Substitutions in a nanobody designed against ribosomal protein bS20

The target is the bacterial small ribosomal subunit protein bS20.

Target sequence: MPNIQSAKKRLRQSLVRRGRNRSAKSTIKTAIKRLQASVQAKEFDAARAQLTSLSKLLDQTASKGIIHSNKASRTKSRLSHFVKKAAAA

Starting nanobody binder, numbered sequentially along its chain: DVQLVESGGGSVQAGGSLRLSCAASGRTAWIRTMAWFRQAPGKEREFVVAIETDDGDTSYADSVKGRFTISVDNAKDTVYLQMNSLKPEDTAVYYCAAAIWGDLDDEDYDYWGLGTQVTVSS

Folding the sequences together gives this model.
Amino acid sequence: MPNIQSAKKRLRQSLVRRGRNRSAKSTIKTAIKRLQASVQAKEFDAARAQLTSLSKLLDQTASKGIIHSNKASRTKSRLSHFVKKAAAA
Amino acid sequence: DVQLVESGGGSVQAGGSLRLSCAASGRTAWIRTMAWFRQAPGKEREFVVAIETDDGDTSYADSVKGRFTISVDNAKDTVYLQMNSLKPEDTAVYYCAAAIWGDLDDEDYDYWGLGTQVTVSS
Repeated sequence: MPNIQSAKKRLRQSLVRRGRNRSAKSTIKTAIKRLQASVQAKEFDAARAQLTSLSKLLDQTASKGIIHSNKASRTKSRLSHFVKKAAAA
Repeated sequence: DVQLVESGGGSVQAGGSLRLSCAASGRTAWIRTMAWFRQAPGKEREFVVAIETDDGDTSYADSVKGRFTISVDNAKDTVYLQMNSLKPEDTAVYYCAAAIWGDLDDEDYDYWGLGTQVTVSS
């Protein structure tokens, strides 16, 4: 017979994990939007600093299994390219 | 800053096919995920399919697997949904959505189209 208390604990932990994962992804999206705004405003020193912080956040999020490591690596590469291209224009 | 315009909707008999298009314009270089959602009258909007625009990775809802196919034409900033073996329960308004970042099964999209009606008669 399944342990009812064990099943309740697993459900509570799943709901907490889901909320934590959503929050982590929302934090990344907010940081990307801030980077976009800095690039748009041609504030490239700020954009480079934001890219560094965002790269760390992406790696930390991937190490927790919230996003796949390939997703983190691809995102870092795309954002770095956009900042570099915008600064050269 | 991003506009999404769906087209290709219409009426079709059960078993038939339709192809939907979603043209993106504006600041599309930041778009990383595009998706289709649908909403039937009296129901909550539901996920249908998503695609990552660079590598073509996809995620389909179980109810449409094997019948629907998403594809992307990056040269035109356009996403297509080929809908085969249509059923009356596929009747809905289909919405195109786009995100600057997220997982394929993420439902937090930044931009939405106005939708296109698909009606499947039995």

Every structure here is a model, and every verdict on binding comes from a computed assessment of the interface rather than from measurement.

Trial 1. Changing D to V at position 103, in the binder's CDR3, gives a poorer predicted binder than the starting design, which remains the baseline. The aspartate forms a salt bridge with target K25. Valine has no charge to offer that lysine, and the variant cannot be placed reliably on the target.

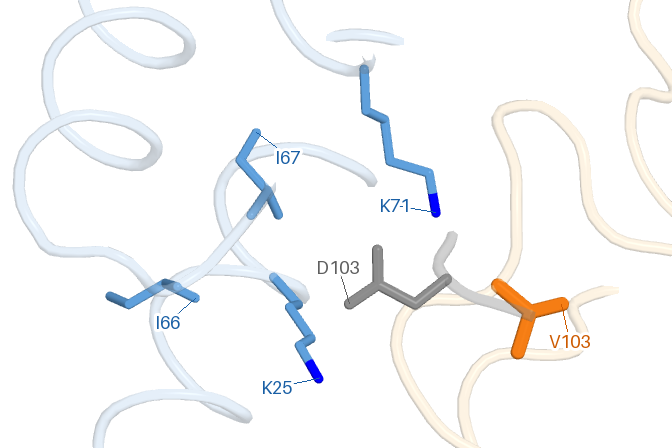
D to V at position 103 with target K25, I66, I67 and K71, showing the old side chain in gray, the new one in orange and target residues in blue. Here and below, any dashes link polar atoms that lie close in one sampled model; the discussion ignores those that don't recur across predictions.

Trial 2. With G to H at position 102, also in CDR3, the design is a poorer predicted binder. The glycine backbone hydrogen-bonds to target K71, whereas the variant has no dependable binding pose. A side chain here may crowd that close approach or disfavor the loop's shape.

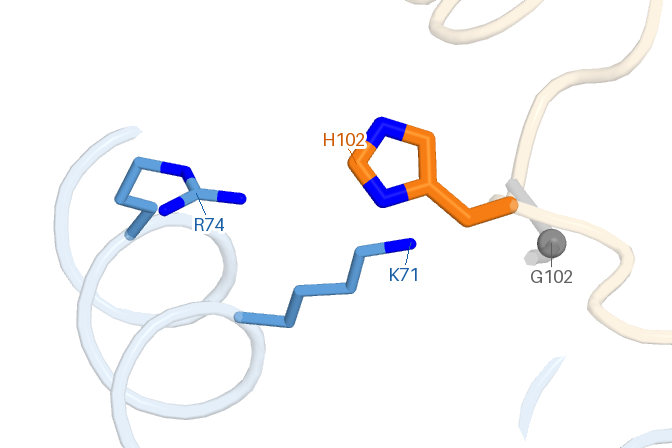
G to H at position 102, with target K71 and R74.

Trial 3. Two CDR3 substitutions, G to N at position 102 and D to L at position 108, yield a poorer predicted binder. The original residues make backbone hydrogen bonds to target K71 and K29, respectively. Either change could disturb the loop that presents them, but the modelled complex is too uncertain to tell.

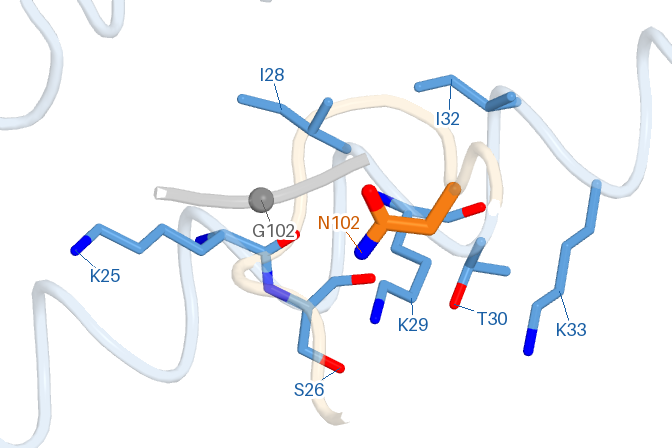
G to N at position 102, overlaid on the baseline pose, with the target stretch from K25 to K33.

Trial 4. W to Q at position 30 in CDR1, together with D to F at position 103, produces a poorer predicted binder. The tryptophan rests against target Q36, L79 and F82, a largely hydrophobic patch that glutamine would probably cover less well. The charge facing target K25 also goes, and no trustworthy pose emerges.

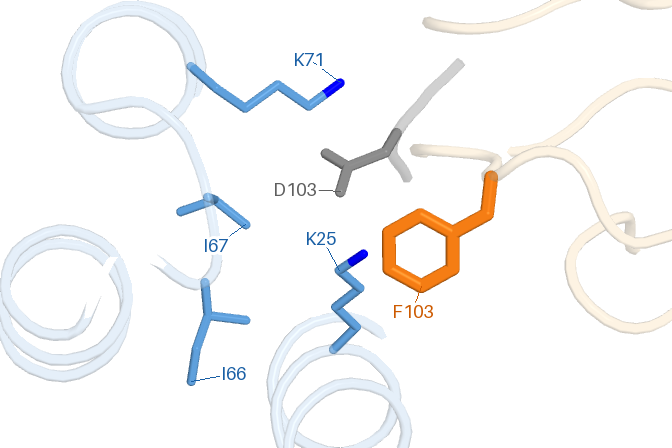
D to F at position 103, overlaid on the baseline pose, with target K25, I66, I67 and K71.

Trial 5. The CDR3 substitution E to S at position 107 makes a poorer predicted binder. The glutamate has no consistent contact with the target, yet without it the binder's placement becomes uncertain. The contacts do not explain this, although negative charge may help near so basic a surface.

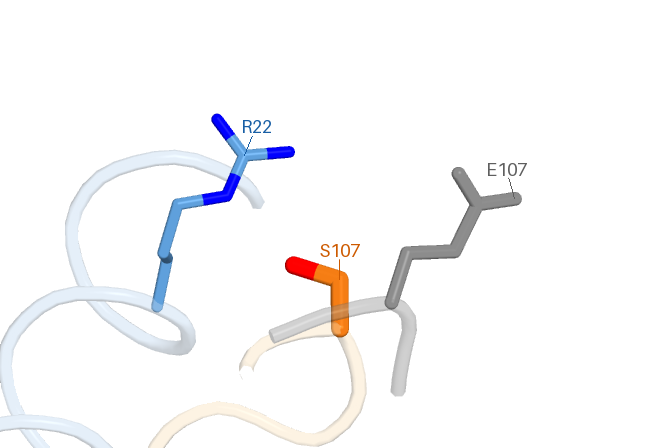
E to S at position 107, overlaid on the baseline pose, with target R22.

Trial 6. Combining D to E at position 54 in CDR2 with D to L at position 103 gives a poorer predicted binder. Binder D54 lies against target R78 and forms a salt bridge with it. Glutamate keeps that charge at greater reach, while leucine removes the partner of target K25. The pose is unresolved, and the two effects cannot be separated.

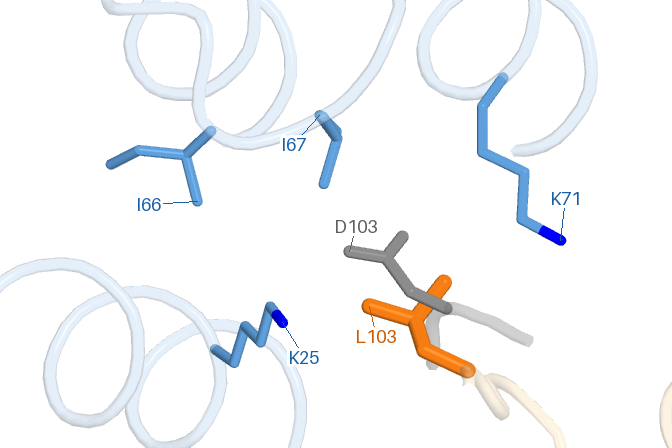
D to L at position 103, with target K25, I66, I67 and K71.

Trial 7. After I to S at position 100 and G to L at position 102, both in CDR3, the design is a poorer predicted binder. The isoleucine sits against target K29, I32 and K33, where serine would offer little nonpolar surface. Leucine adds bulk at the backbone contact with target K71. Either might explain why no convincing complex forms in the model.

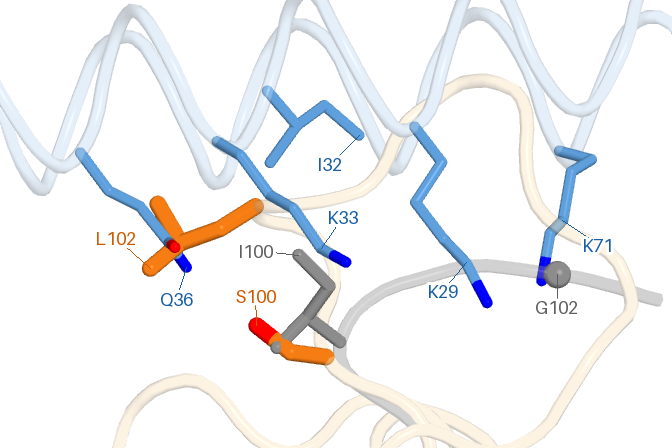
I to S at position 100 and G to L at position 102, overlaid on the baseline pose, with target K29, I32, K33, Q36 and K71.

Trial 8. W to A at position 101 in CDR3 leaves a poorer predicted binder. The tryptophan nestles among target K25, I28, I32, L58, I67, K71 and T75, with a hydrogen bond to T75 and a backbone hydrogen bond to K29. Alanine would leave this largely hydrophobic pocket unfilled, a likely reason the variant finds no settled pose.

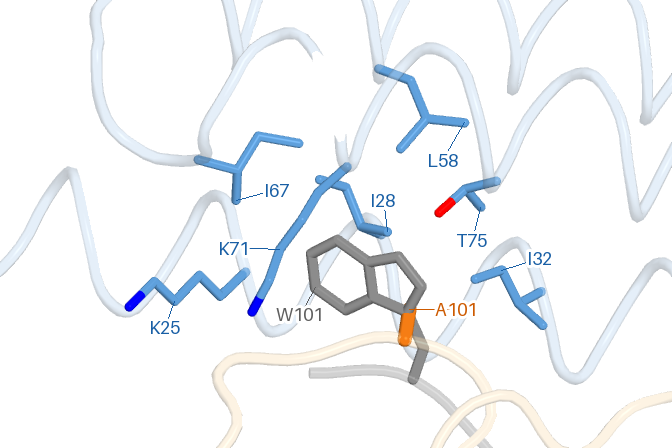
W to A at position 101, with target K25, I28, I32, L58, I67, K71 and T75.

Trial 9. R to Y at position 32 in CDR1 gives a better predicted binder, which becomes the baseline. The arginine puts a positive charge beside target R78. Tyrosine keeps contact with R78 and also meets target K71, plausibly replacing repulsion with favorable packing. Binder A29 and I31 gain backbone hydrogen bonds to target R78, and binder D103 settles against target K25, though binder I100 loses touch with target I32.

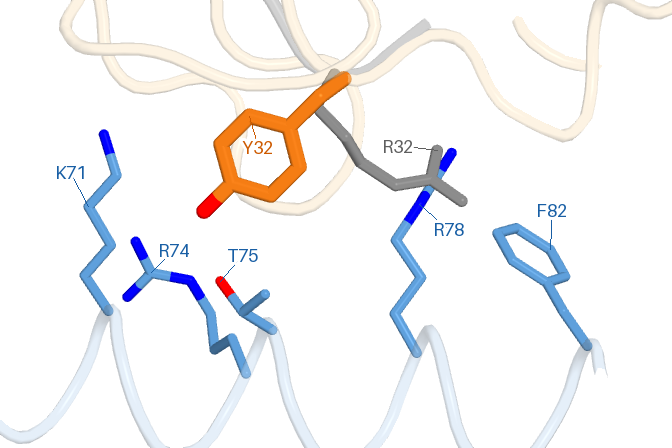
R to Y at position 32, with target K71, R74, T75, R78 and F82.

Trial 10. Substituting W to F at position 30 results in a poorer predicted binder than the new baseline. The smaller ring retains target Q36, L79 and F82 but no longer reaches V39. Binder R27, A29 and I100 lose their packing against target Q40, F82 and K29, respectively. These losses appear to outweigh a new salt bridge from binder D54 to target R74.

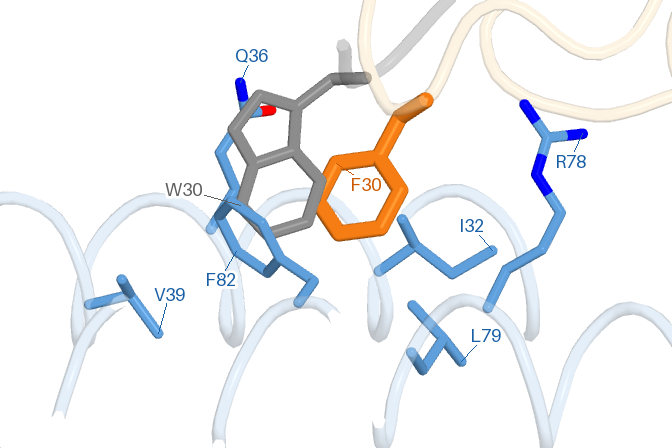
W to F at position 30, with target I32, Q36, V39, R78, L79 and F82.

Trial 11. W to F at position 101 makes the design a poorer predicted binder. Phenylalanine occupies the same pocket and reaches target L58, but the hydrogen bonds to target T75 and K29 disappear. Binder D110 gains packing against target K29, while binder R27 slips from target Q40 and binder A29 from target R78 and F82. The cost may lie partly in this loosening of CDR1.

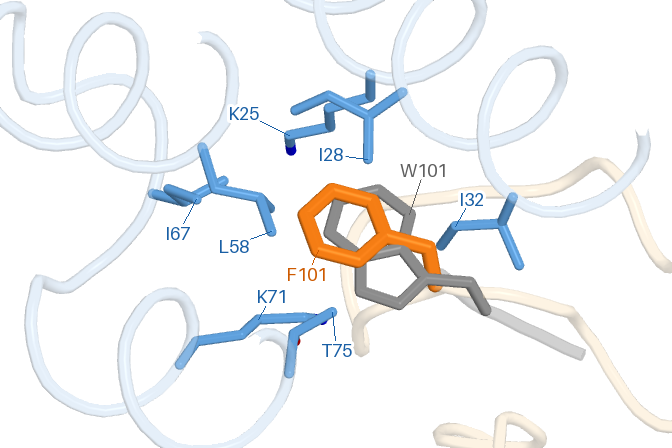
W to F at position 101, with target K25, I28, I32, L58, I67, K71 and T75.

Trial 12. The pair Y to E at position 32 and D to K at position 110, in CDR3, gives a far poorer predicted binder with no credible pose. Glutamate removes the ring lying against target K71 and R78. Lysine puts a positive charge where the aspartate forms salt bridges with target K29 and K33. Repulsion is plausible, but neither substitution is tested alone.

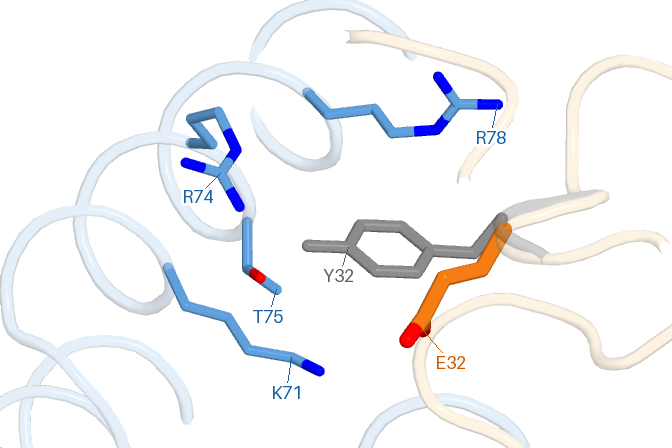
Y to E at position 32, overlaid on the baseline pose, with target K71, R74, T75 and R78.

Trial 13. With I to Y at position 100, the design is a poorer predicted binder. The side chain trades target K29 and K33 for I32 and Q36. Although binder W101 now leans on target K29, binder R27 loses target Q40, and binder A29 loses target R78 and F82. The larger ring may be displacing CDR1.

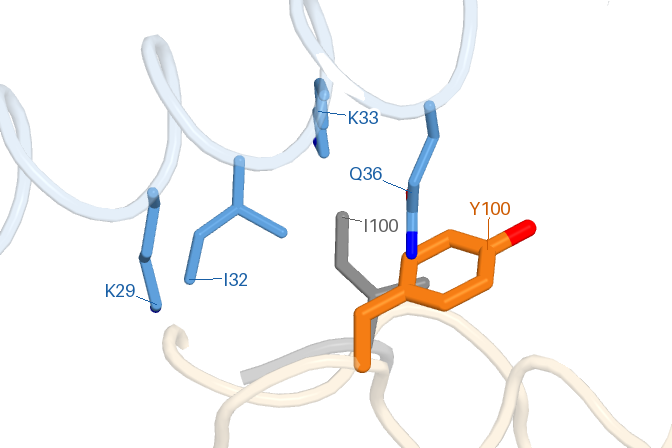
I to Y at position 100, with target K29, I32, K33 and Q36.

Trial 14. W to F at position 30, made together with W to F at position 101, yields a far better predicted binder and the new baseline. Binder F30 leaves target Q36 and V39 for I32 and R78, keeping L79 and F82. Binder F101 gives up target K25 and the tryptophan's hydrogen bonds but reaches L58. Binder Y32 gains a hydrogen bond to target T75, and binder D54 a salt bridge to target R74, while binder R27, A29 and I31 shed some contacts. Each substitution alone was unfavorable, so the gain belongs to the pair. Both rings now touch target I32, suggesting that shrinking them together lets the loops seat more snugly.

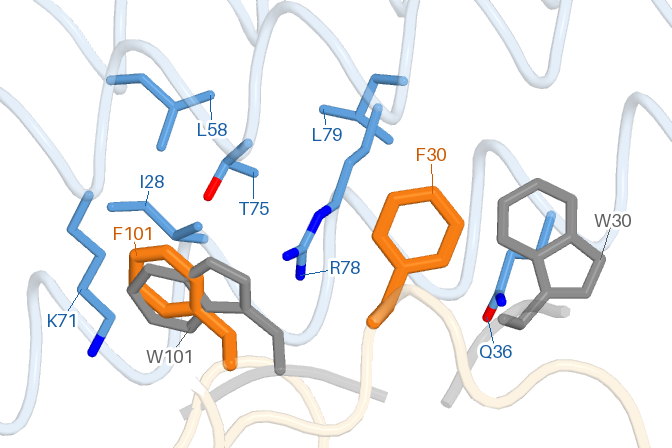
W to F at positions 30 and 101, with target I28, Q36, L58, K71, T75, R78 and L79.

Trial 15. R to Q at position 27 and A to M at position 29, both in CDR1, give a better predicted binder, and both pass into the baseline. The arginine only grazes target Q36 and Q40, whereas glutamine rests on target F82. Methionine keeps the backbone hydrogen bond to target R78 and adds packing against it. Binder D103 gains a salt bridge to target K71, and binder D110 draws against target K33. Added packing and reduced positive charge may both help, but neither substitution can be credited alone.

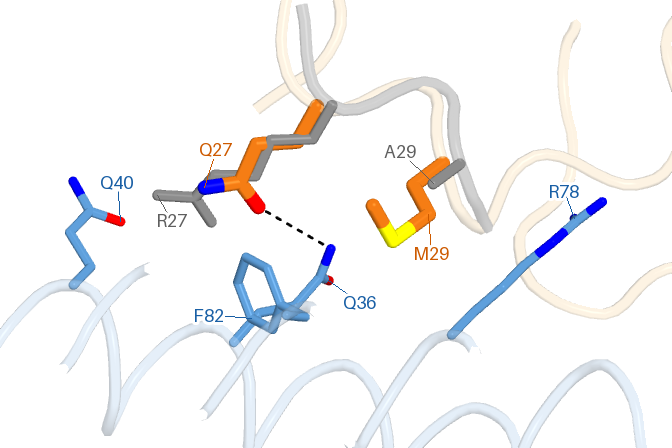
R to Q at position 27 and A to M at position 29, with target Q36, Q40, R78 and F82.

Trial 16. F to P at position 30 with D to V at position 54 produces a far poorer predicted binder. Proline abandons target I32, L79 and F82 and scarcely reaches R78. Valine still touches target R74 but cannot form the salt bridges to R74 and R78. Binder M29 moves toward target Q36 and F82, and both it and binder Y32 let go of target R78. Hydrophobic and ionic losses probably both contribute.

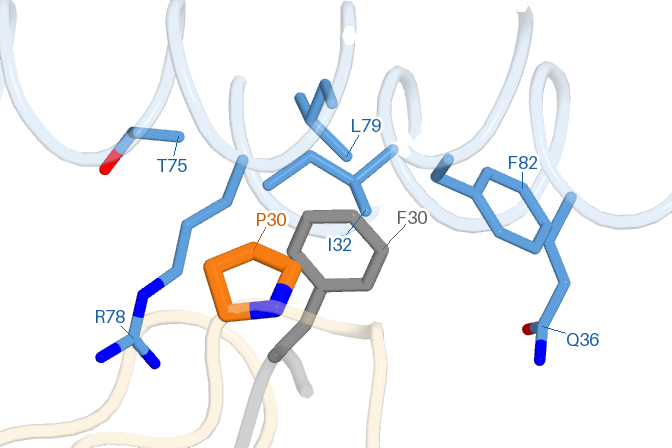
F to P at position 30, with target I32, Q36, T75, R78, L79 and F82.

Trial 17. Following M to A at position 29 and Y to H at position 32, the design is a far poorer predicted binder. Alanine keeps only the backbone hydrogen bond to target R78. Histidine hydrogen-bonds to target K71 and touches T75, but lacks the tyrosine's packing against K71 and R78 and its hydrogen bond to T75. Binder D103 also loses its salt bridge to target K71, and binder D110 its packing against target K33. Uncovering R78 may be the shared cost.

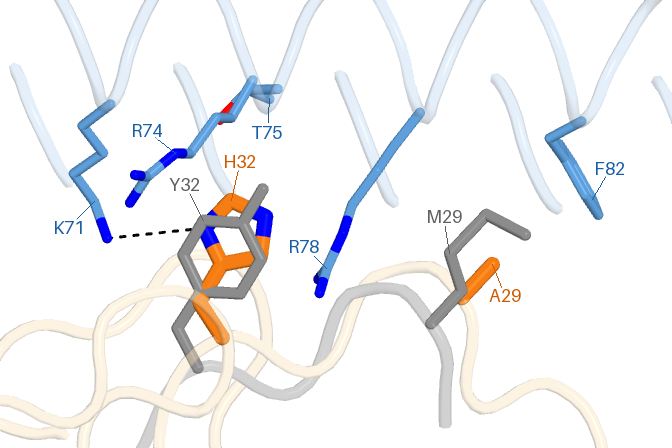
M to A at position 29 and Y to H at position 32, with target K71, R74, T75, R78 and F82.

The best design overall is that of trial 15, a far better predicted binder than the start, with a confidently modelled interface. It carries Q27, M29, F30, Y32 and F101.

Final sequence: DVQLVESGGGSVQAGGSLRLSCAASGQTMFIYTMAWFRQAPGKEREFVVAIETDDGDTSYADSVKGRFTISVDNAKDTVYLQMNSLKPEDTAVYYCAAAIFGDLDDEDYDYWGLGTQVTVSS

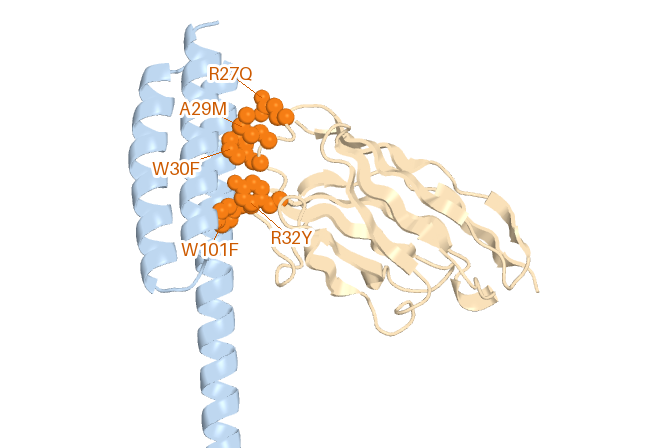
The final complex, with the target in pale blue, the binder in pale orange and side chains that differ from the start as orange spheres.

Against this helical, basic surface, the predictions favor an aromatic core surrounded by acidic residues. They favor phenylalanine jointly at binder positions 30 and 101, the first covering target I32, R78, L79 and F82, and the second filling the pocket around target I28, L58 and I67. Tyrosine suits position 32, against target K71, T75 and R78, with the Q27 and M29 pair extending the binder's coverage of target F82 and R78. Isoleucine at position 100 and glycine at position 102 are best kept, as are binder D54 facing target R74 and R78, D103 facing target K25 and K71, and D110 facing target K29 and K33, though the evidence for D54 and D110 comes only from paired substitutions. The predictions disfavor positive charge beside the target's basic residues, removal of acidic side chains (even the non-contacting binder E107), added bulk at positions 100 and 102, and replacement of the core rings with small side chains.